Substitutions in a minibinder against an Actinomycetota acyltransferase

The starting design is a 79-residue minibinder that sets two strands and two helices against the strands and loops of its target, an acyltransferase from Actinomycetota. All structures and binding effects described here are computed, not measured, and may be mistaken.

Target sequence: MFASFGEGSIICHPTTTIFNERYIEIGRGTMIGPNVALSAGMVPGQNCLTSPVVKIGDRCLIGRGSGIVGHLAIEIGNDVWTGHHVYITDQNHGYENPGIPISQQSQPEAPVTIGDGSWLGHGTVVLPGARIGRHVAVGANSVVIGELPDFSVAVGVPARVIKSWSPERGWQRSSD

Starting binder sequence: SIEYSELAIVGDKLVVLLIDENGNEEKVELDLNEPFTDEDIEKFLRLVRKYLEAEYGEVMSEEMIDDMVEVMENFLRAR

The two are predicted to dock like this:
Amino acid sequence: MFASFGEGSIICHPTTTIFNERYIEIGRGTMIGPNVALSAGMVPGQNCLTSPVVKIGDRCLIGRGSGIVGHLAIEIGNDVWTGHHVYITDQNHGYENPGIPISQQSQPEAPVTIGDGSWLGHGTVVLPGARIGRHVAVGANSVVIGELPDFSVAVGVPARVIKSWSPERGWQRSSD
Amino acid sequence: SIEYSELAIVGDKLVVLLIDENGNEEKVELDLNEPFTDEDIEKFLRLVRKYLEAEYGEVMSEEMIDDMVEVMENFLRAR
Repeated sequence: MFASFGEGSIICHPTTTIFNERYIEIGRGTMIGPNVALSAGMVPGQNCLTSPVVKIGDRCLIGRGSGIVGHLAIEIGNDVWTGHHVYITDQNHGYENPGIPISQQSQPEAPVTIGDGSWLGHGTVVLPGARIGRHVAVGANSVVIGELPDFSVAVGVPARVIKSWSPERGWQRSSD
Repeated sequence: SIEYSELAIVGDKLVVLLIDENGNEEKVELDLNEPFTDEDIEKFLRLVRKYLEAEYGEVMSEEMIDDMVEVMENFLRAR
């Protein structure tokens, strides 16, 4: 049972990995596409330290085959659209100790936020600590590791801003 | 029927592409380097509706499709 599941929202079949719903909030009129992984914590039945661990706002579209895998805090605002196979996580594996296999190292966490009205192109990966602002367009197959400001277009691995909007100048290319 | 559909940001362009079973293409590109005219937005949104119908028509109601098209329209016009 979800912490909240707003009116008009749907989770499409077939489903894949969905667990610890009591730490997941979904707003109104949001579609979770087929084969989307949607989870809180590491294992089913875990008592998470934060609540909600995953929050998805109103009128969002989470594309087929995507994953939203939260451990600390993933917050997706309203009117956010993702393409297919987008992966969003707030946890990684430590690698800094060369004397131990990476699988046995700590798993650092940092919150992820995605602001209202943003669009994540298919295949985008959003990594721990990413802060995507409002009305940001992220190009297909990009990897977001840091901050993308409101009203920008970003592409690449790692994603870099290529256009920004301001009321004074409208849309302008990012210049160096 | 639609055999292939794509809605993507490719380089500095927004692209919607639909290909039917006979190989006929419908494609609209919006150049991120230019202001979008009302006509360009309308053409793009018409294909976005078809994209949603092709990808999610079995699970989205017409009302939900309308709402999602409006979300995309607001995104395009906020630029």

The interface centers on target W81 and W119. Binder L7 and M72 pack against both rings, L52 against W81, and I9, L14 and F75 against W119. To one side, binder Y51, E55 and Y56 on the first helix hydrogen-bond to target H84, while binder Y56, M60 and M64 gather around target M31. To the other, binder loop residues reach target V153, K163, W171 and R173. This design is the first running best.

Variant 1. With V59Y installed, the design is predicted to be a far superior binder. Binder V59, on the first helix, touches only target C12. The tyrosine keeps that contact, extends to target P34 and hydrogen-bonds to the backbone of target H13. Aromatic rings pack well against proline, and the gain probably comes from covering loop surface that valine is too short to reach. V59Y is carried forward.

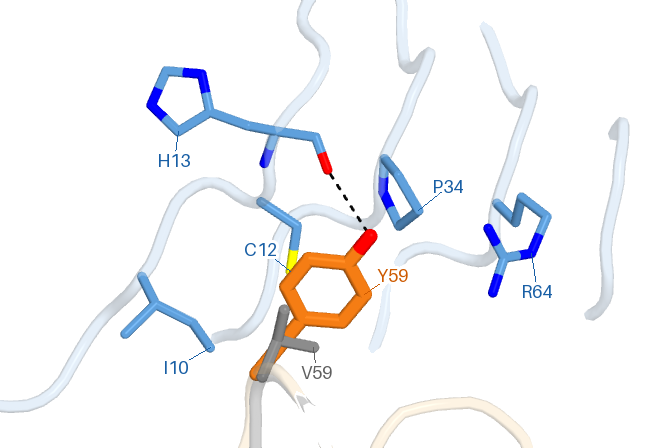
Binder V59Y near target C12, H13 and P34, with the old side chain in gray, the new one in orange and target residues in blue. These views use one predicted model apiece and draw its polar contacts as dashes; the discussion ignores those that don't recur across predictions.

Variant 2. Together, N33V and V48L are predicted to disfavor binding. In the running best, binder loop residue N33 hydrogen-bonds to target K163, whereas valine packs against K163 and W171. On the first helix, L48 rests on target W81, which V48 only grazes. Binder D12 also gains a salt bridge to target K163, and binder M64 a contact with target T30. The lost hydrogen bond or crowding by the leucine may outweigh these additions, but neither substitution is tested alone. Both are dropped.

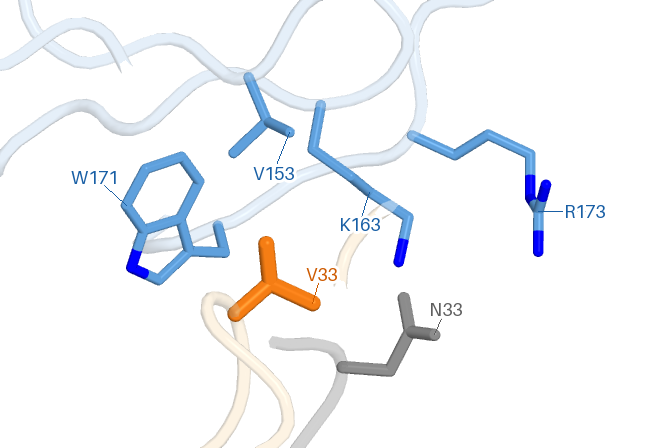
Binder N33V with target V153, K163, W171 and R173.

Variant 3. Given M68F and R79F, binding is expected to improve. On the second helix, binder M68 touches only target L61, while F68 spreads across M31, R59, C60, L61 and W81. At the binder's C-terminus, F79 keeps the arginine's packing against target W171 and adds H135, although a backbone hydrogen bond to target W165 is lost. Binder D12 gains a salt bridge to target R173. Each flat ring plausibly fits its largely hydrophobic or aromatic patch better than a flexible chain does, but their shares of the gain cannot be separated. Both substitutions join the running best.

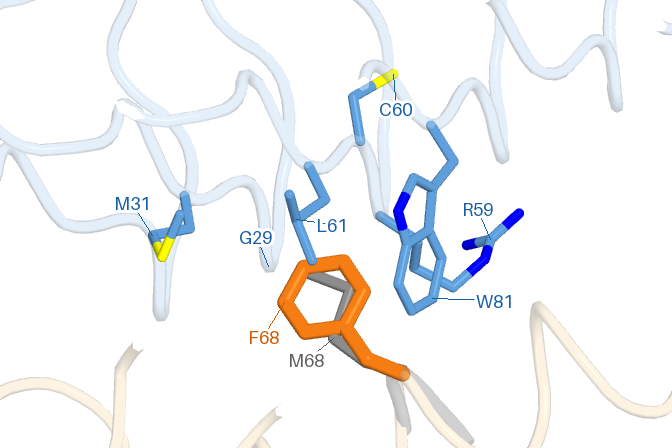
Binder M68F with target M31, R59, C60, L61 and W81.

Variant 4. The L32F variant is modelled as about as good a binder as the running best. Binder L32 lies in a loop against target V153, and its backbone hydrogen-bonds to target K163. Phenylalanine keeps V153 and reaches target W171, but that hydrogen bond disappears, as does the salt bridge from binder D12 to target R173. The added packing and lost polar contacts may cancel out. L32 stays.

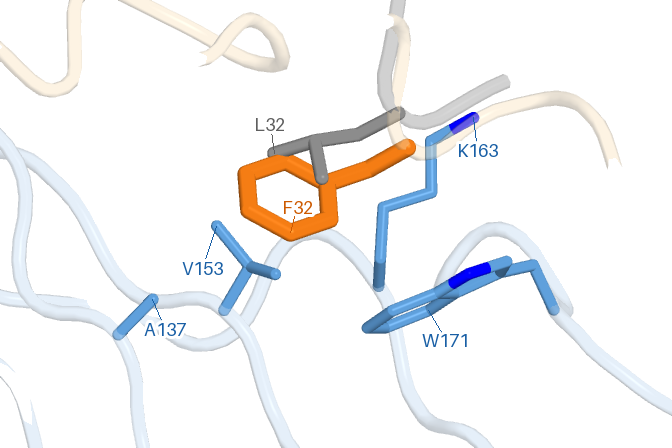
Binder L32F with target A137, V153, K163 and W171.

Variant 5. Of the running best and the L14Y variant, neither is predicted to be the better binder. Leucine and tyrosine both pack against target W119 from the second strand, and the hydroxyl finds no hydrogen-bond partner on the target. Elsewhere, binder F79 picks up target F151 and W165, while binder D12 and L32 lose their polar links to target R173 and K163, respectively. Either side chain seems adequate to cover the tryptophan, and L14 is retained.

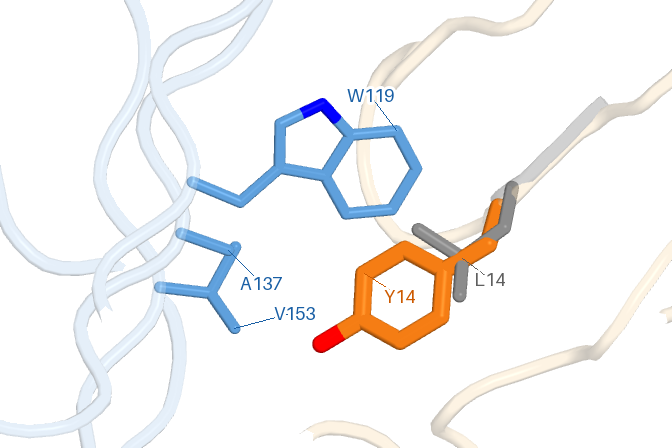
Binder L14Y with target W119, A137 and V153.

Variant 6. With A8D in place, the design is computed to be a superior binder. Binder A8, on the first strand, scarcely reaches target W119 and H122. Aspartate packs against H122 and hydrogen-bonds to its backbone. A short side chain that accepts hydrogen bonds appears well matched to this target loop, giving a nearly idle position a specific polar contact. A8D is carried forward.

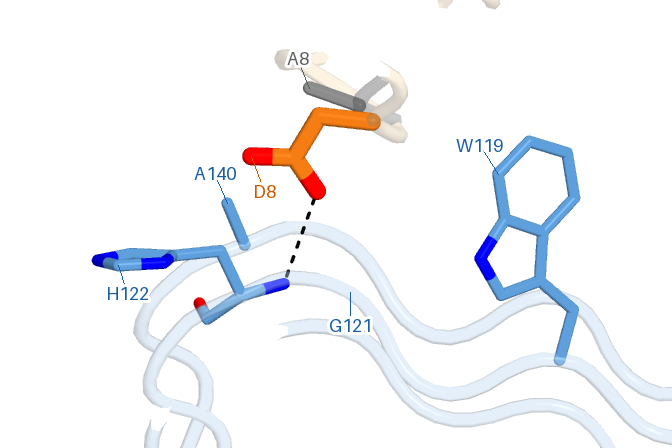
Binder A8D with target W119, G121, H122 and A140.

Variant 7. I9D, in the binder's first strand, is predicted to disfavor binding. Isoleucine packs against target W119, A137, V138 and G139, and its backbone hydrogen-bonds to that of target A140. Aspartate retains only G139, and binder M64 also loses target G29. A carboxylate is costly to bury on a nonpolar surface and probably unsettles the backbone pairing too. The same residue thus has opposite effects at adjacent positions, which point to opposite faces of a strand. I9 stays.

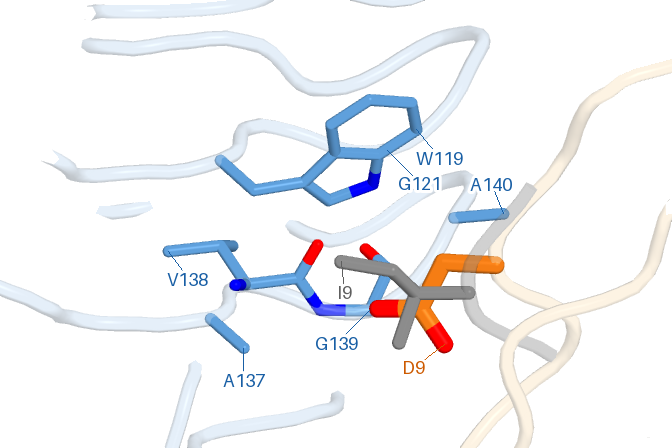
Binder I9D with target W119, A137, V138, G139 and A140.

Variant 8. Given N33T and E34M, the expected binding is essentially unaltered. In the running best, binder N33 only brushes target K163 and R173, and E34 is just as marginal at K163. Threonine packs against K163, while methionine makes no lasting contact with the target. These loop positions appear peripheral in the current design, and neither substitution is kept.

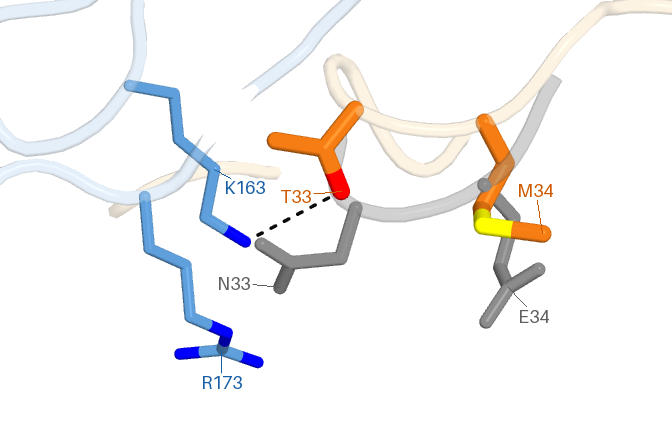
Binder N33T and E34M with target K163 and R173.

Variant 9. The variant carrying Y56M and F79V is predicted to be a far worse binder than the running best. Binder Y56 packs against target M31, P34 and L61 and hydrogen-bonds to target H84 and the R64 backbone. Methionine preserves only the M31 contact. At the binder's terminus, valine trades target H135 and W171 for W165. Binder Y59 gains target M31, and binder M64 loses target G29. The tyrosine's combined packing and hydrogen bonding look hard to replace, although the smaller terminal residue may also contribute. The pair is discarded.

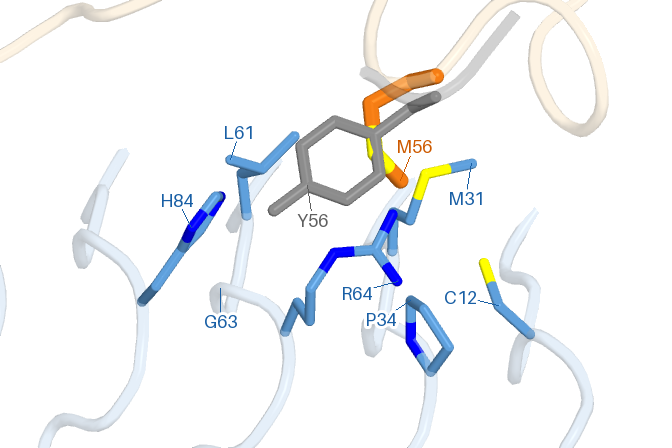
Binder Y56M with target M31, P34, L61, R64 and H84.

Variant 10. Between the running best and the variant with M72E and F75T, the better predicted binder is the running best, by a wide margin. Both positions lie on the second helix. Glutamate still touches target W81 and W119, as methionine does, but places a charge against their rings. Binder F75 packs against target W119 and H135, whereas threonine only skims G117 and H135. New contacts from binder D12 to target K163 and from binder F44 to target W119 do not compensate. Charge burial, lost aromatic packing or both could be responsible, and neither substitution is kept.

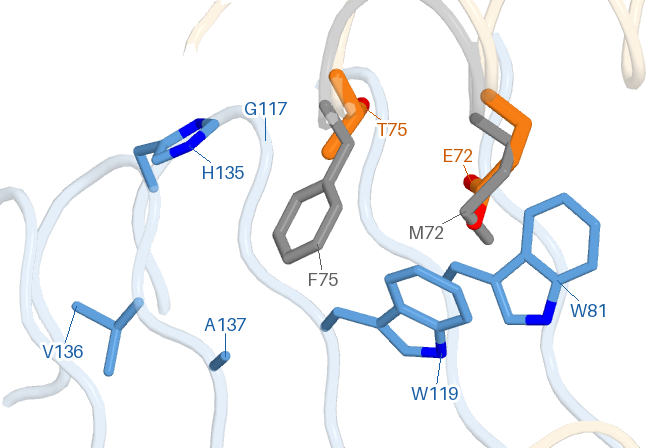
Binder M72E and F75T with target W81, G117, W119 and H135.

Variant 11. With Y56R and M72Q installed, the design is expected to be a far inferior binder. In the running best, binder Y56 links the target's M31 patch to R64 and H84, and binder M72 spans target W81 and W119. Neither new side chain can be placed reliably, so there are no new contacts to explain the result. It is at least consistent with variants 9 and 10, each of which alters one of these positions. Y56 and M72 remain.

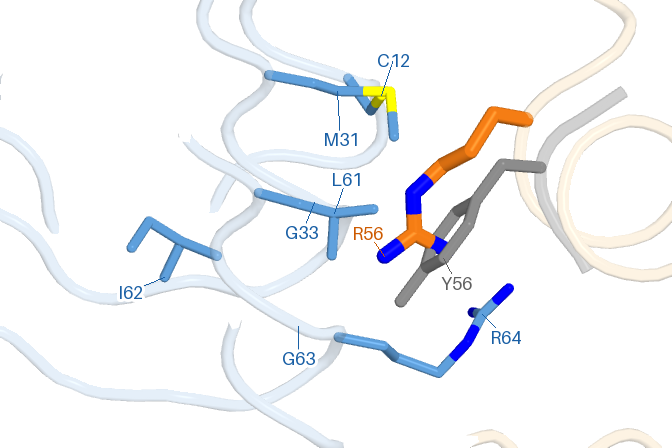
Binder Y56R with target C12, M31, L61 and R64.

Variant 12. L7W, in the binder's first strand, is computed to disfavor binding strongly. Leucine contacts both target W81 and W119. Tryptophan keeps W119 but leaves W81 for target T82, L120 and G121, with a backbone hydrogen bond to H122. Binder D8 gains target A140, yet binder F68 loses W81 and binder M64 loses target G29. These changes on the second helix suggest that the bulky ring disturbs the fit well beyond its own site. L7 is retained.

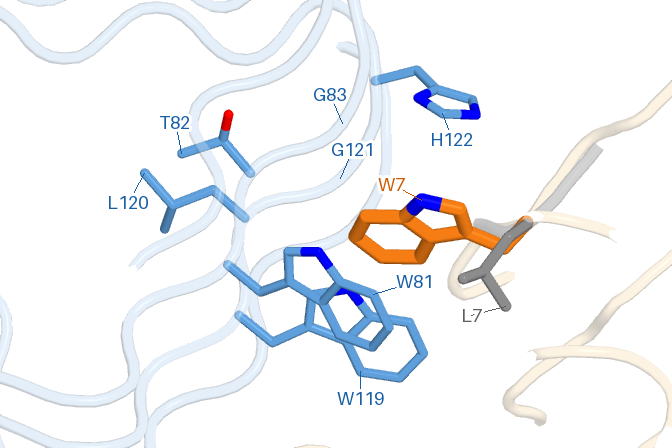
Binder L7W with target W81, T82, W119, L120, G121 and H122.

Variant 13. Given A78R, predicted binding stays about the same. Binder A78, at the end of the second helix, touches target H135, and arginine adds target F151. A long, flexible side chain at the rim probably stays largely in solvent, where an extra contact is worth little. The running best keeps A78.

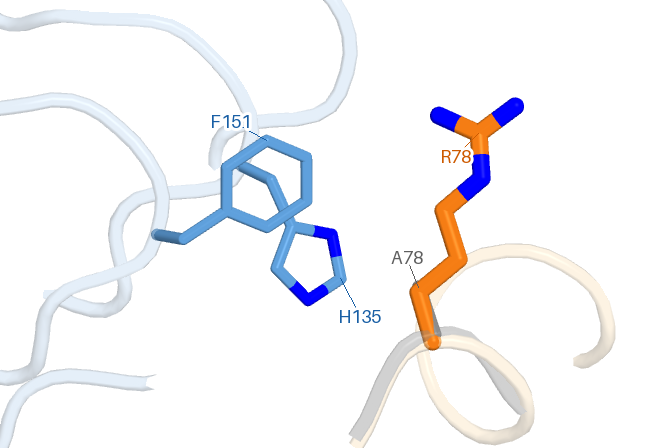
Binder A78R with target H135 and F151.

Variant 14. The F68W variant is modelled as a much worse binder than the running best. Tryptophan keeps the phenylalanine's contacts with target R59, C60, L61 and W81 but loses M31. That change alone hardly accounts for so large a drop. The larger indole, with its polar NH, may fit poorly in a site that accommodates a phenyl ring. F68 stays.

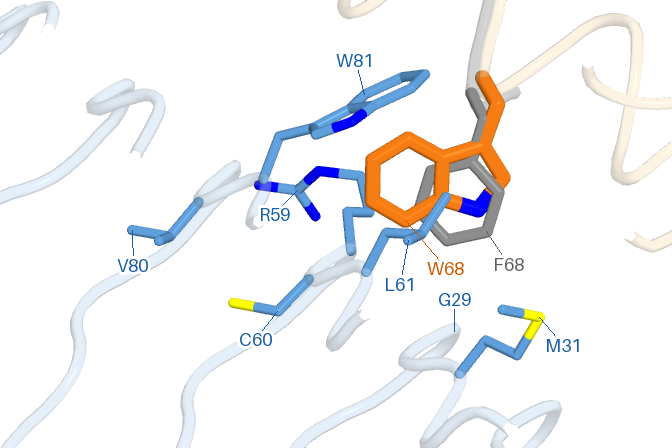
Binder F68W with target M31, R59, C60, L61 and W81.

Variant 15. Of the running best and the Y59W variant, neither has a clear edge in predicted binding. Like tyrosine, tryptophan packs against target C12 and P34 and hydrogen-bonds to the H13 backbone. It also packs against H13, and binder M60 gains target L61. Both rings offer reach and a hydrogen-bond donor, which the original valine lacks, and further bulk seems to add nothing. Y59 is retained.

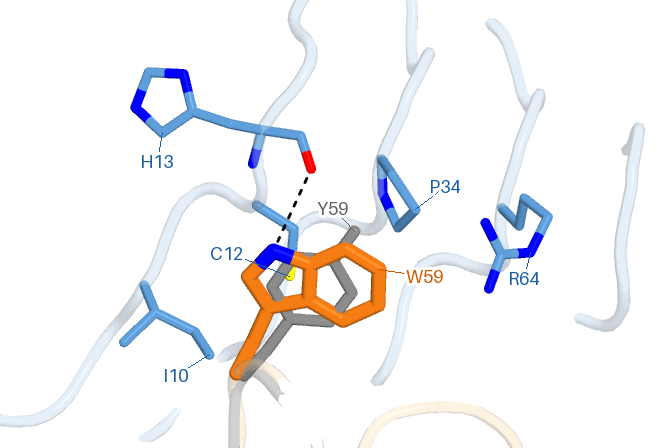
Binder Y59W with target C12, H13 and P34.

Variant 16. With D8L installed, the design is predicted to be an inferior binder. The aspartate's packing against target H122 and its hydrogen bond to that residue's backbone give way to glancing contacts with target W119 and H122, much like those of the original alanine. Because leucine resembles aspartate in shape, the benefit at this position probably depends on the polar group. D8 stays.

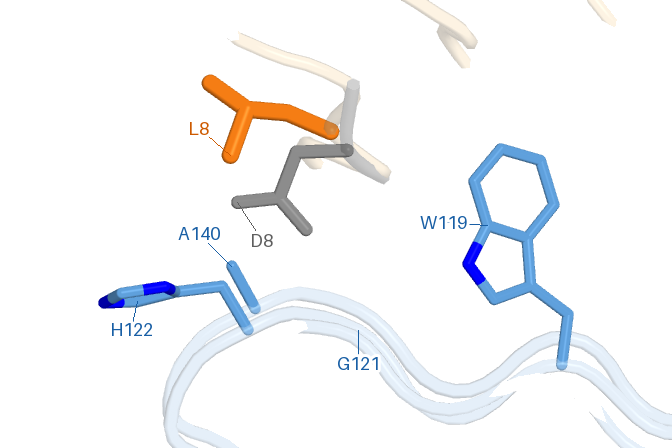
Binder D8L with target W119, G121, H122 and A140.

The best design overall is variant 6, which carries A8D, V59Y, M68F and R79F. It is predicted to bind far better than the starting design, and its interface is modelled with confidence.

Final binder sequence: SIEYSELDIVGDKLVVLLIDENGNEEKVELDLNEPFTDEDIEKFLRLVRKYLEAEYGEYMSEEMIDDFVEVMENFLRAF

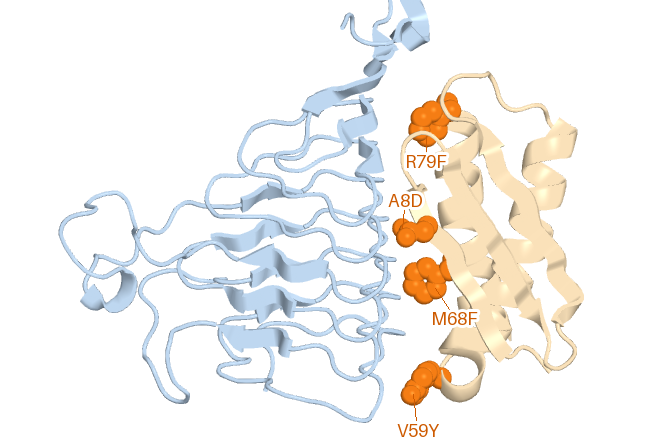
The whole final complex, with the target in pale blue, the binder in pale orange and the side chains that differ from the start as orange spheres.

For this target, the predictions favor a closely fitted hydrophobic cover over W81 and W119, supplied by binder L7, I9, M72 and F75, with leucine or tyrosine at position 14. Around target M31 and P34 they favor aromatic binder residues: tyrosine at 56, a ring that can donate a hydrogen bond at 59, and phenylalanine at 68. They also favor aspartate at binder position 8, bonded to the backbone of target H122, and phenylalanine at 79, against target H135 and W171. The preferences at 56, 72, 75 and 79 rest on paired substitutions and are less certain individually.

The predictions disfavor charged or polar replacements within the hydrophobic cover, nonpolar residues at binder position 8, and tryptophan at 7 or 68, where the fit appears limited by size. Larger side chains at binder positions 32 and 78 bring no predicted benefit. The favored binder matches each side chain to the size of its nonpolar patch and places polar groups where they have a partner, often the backbone of a target loop.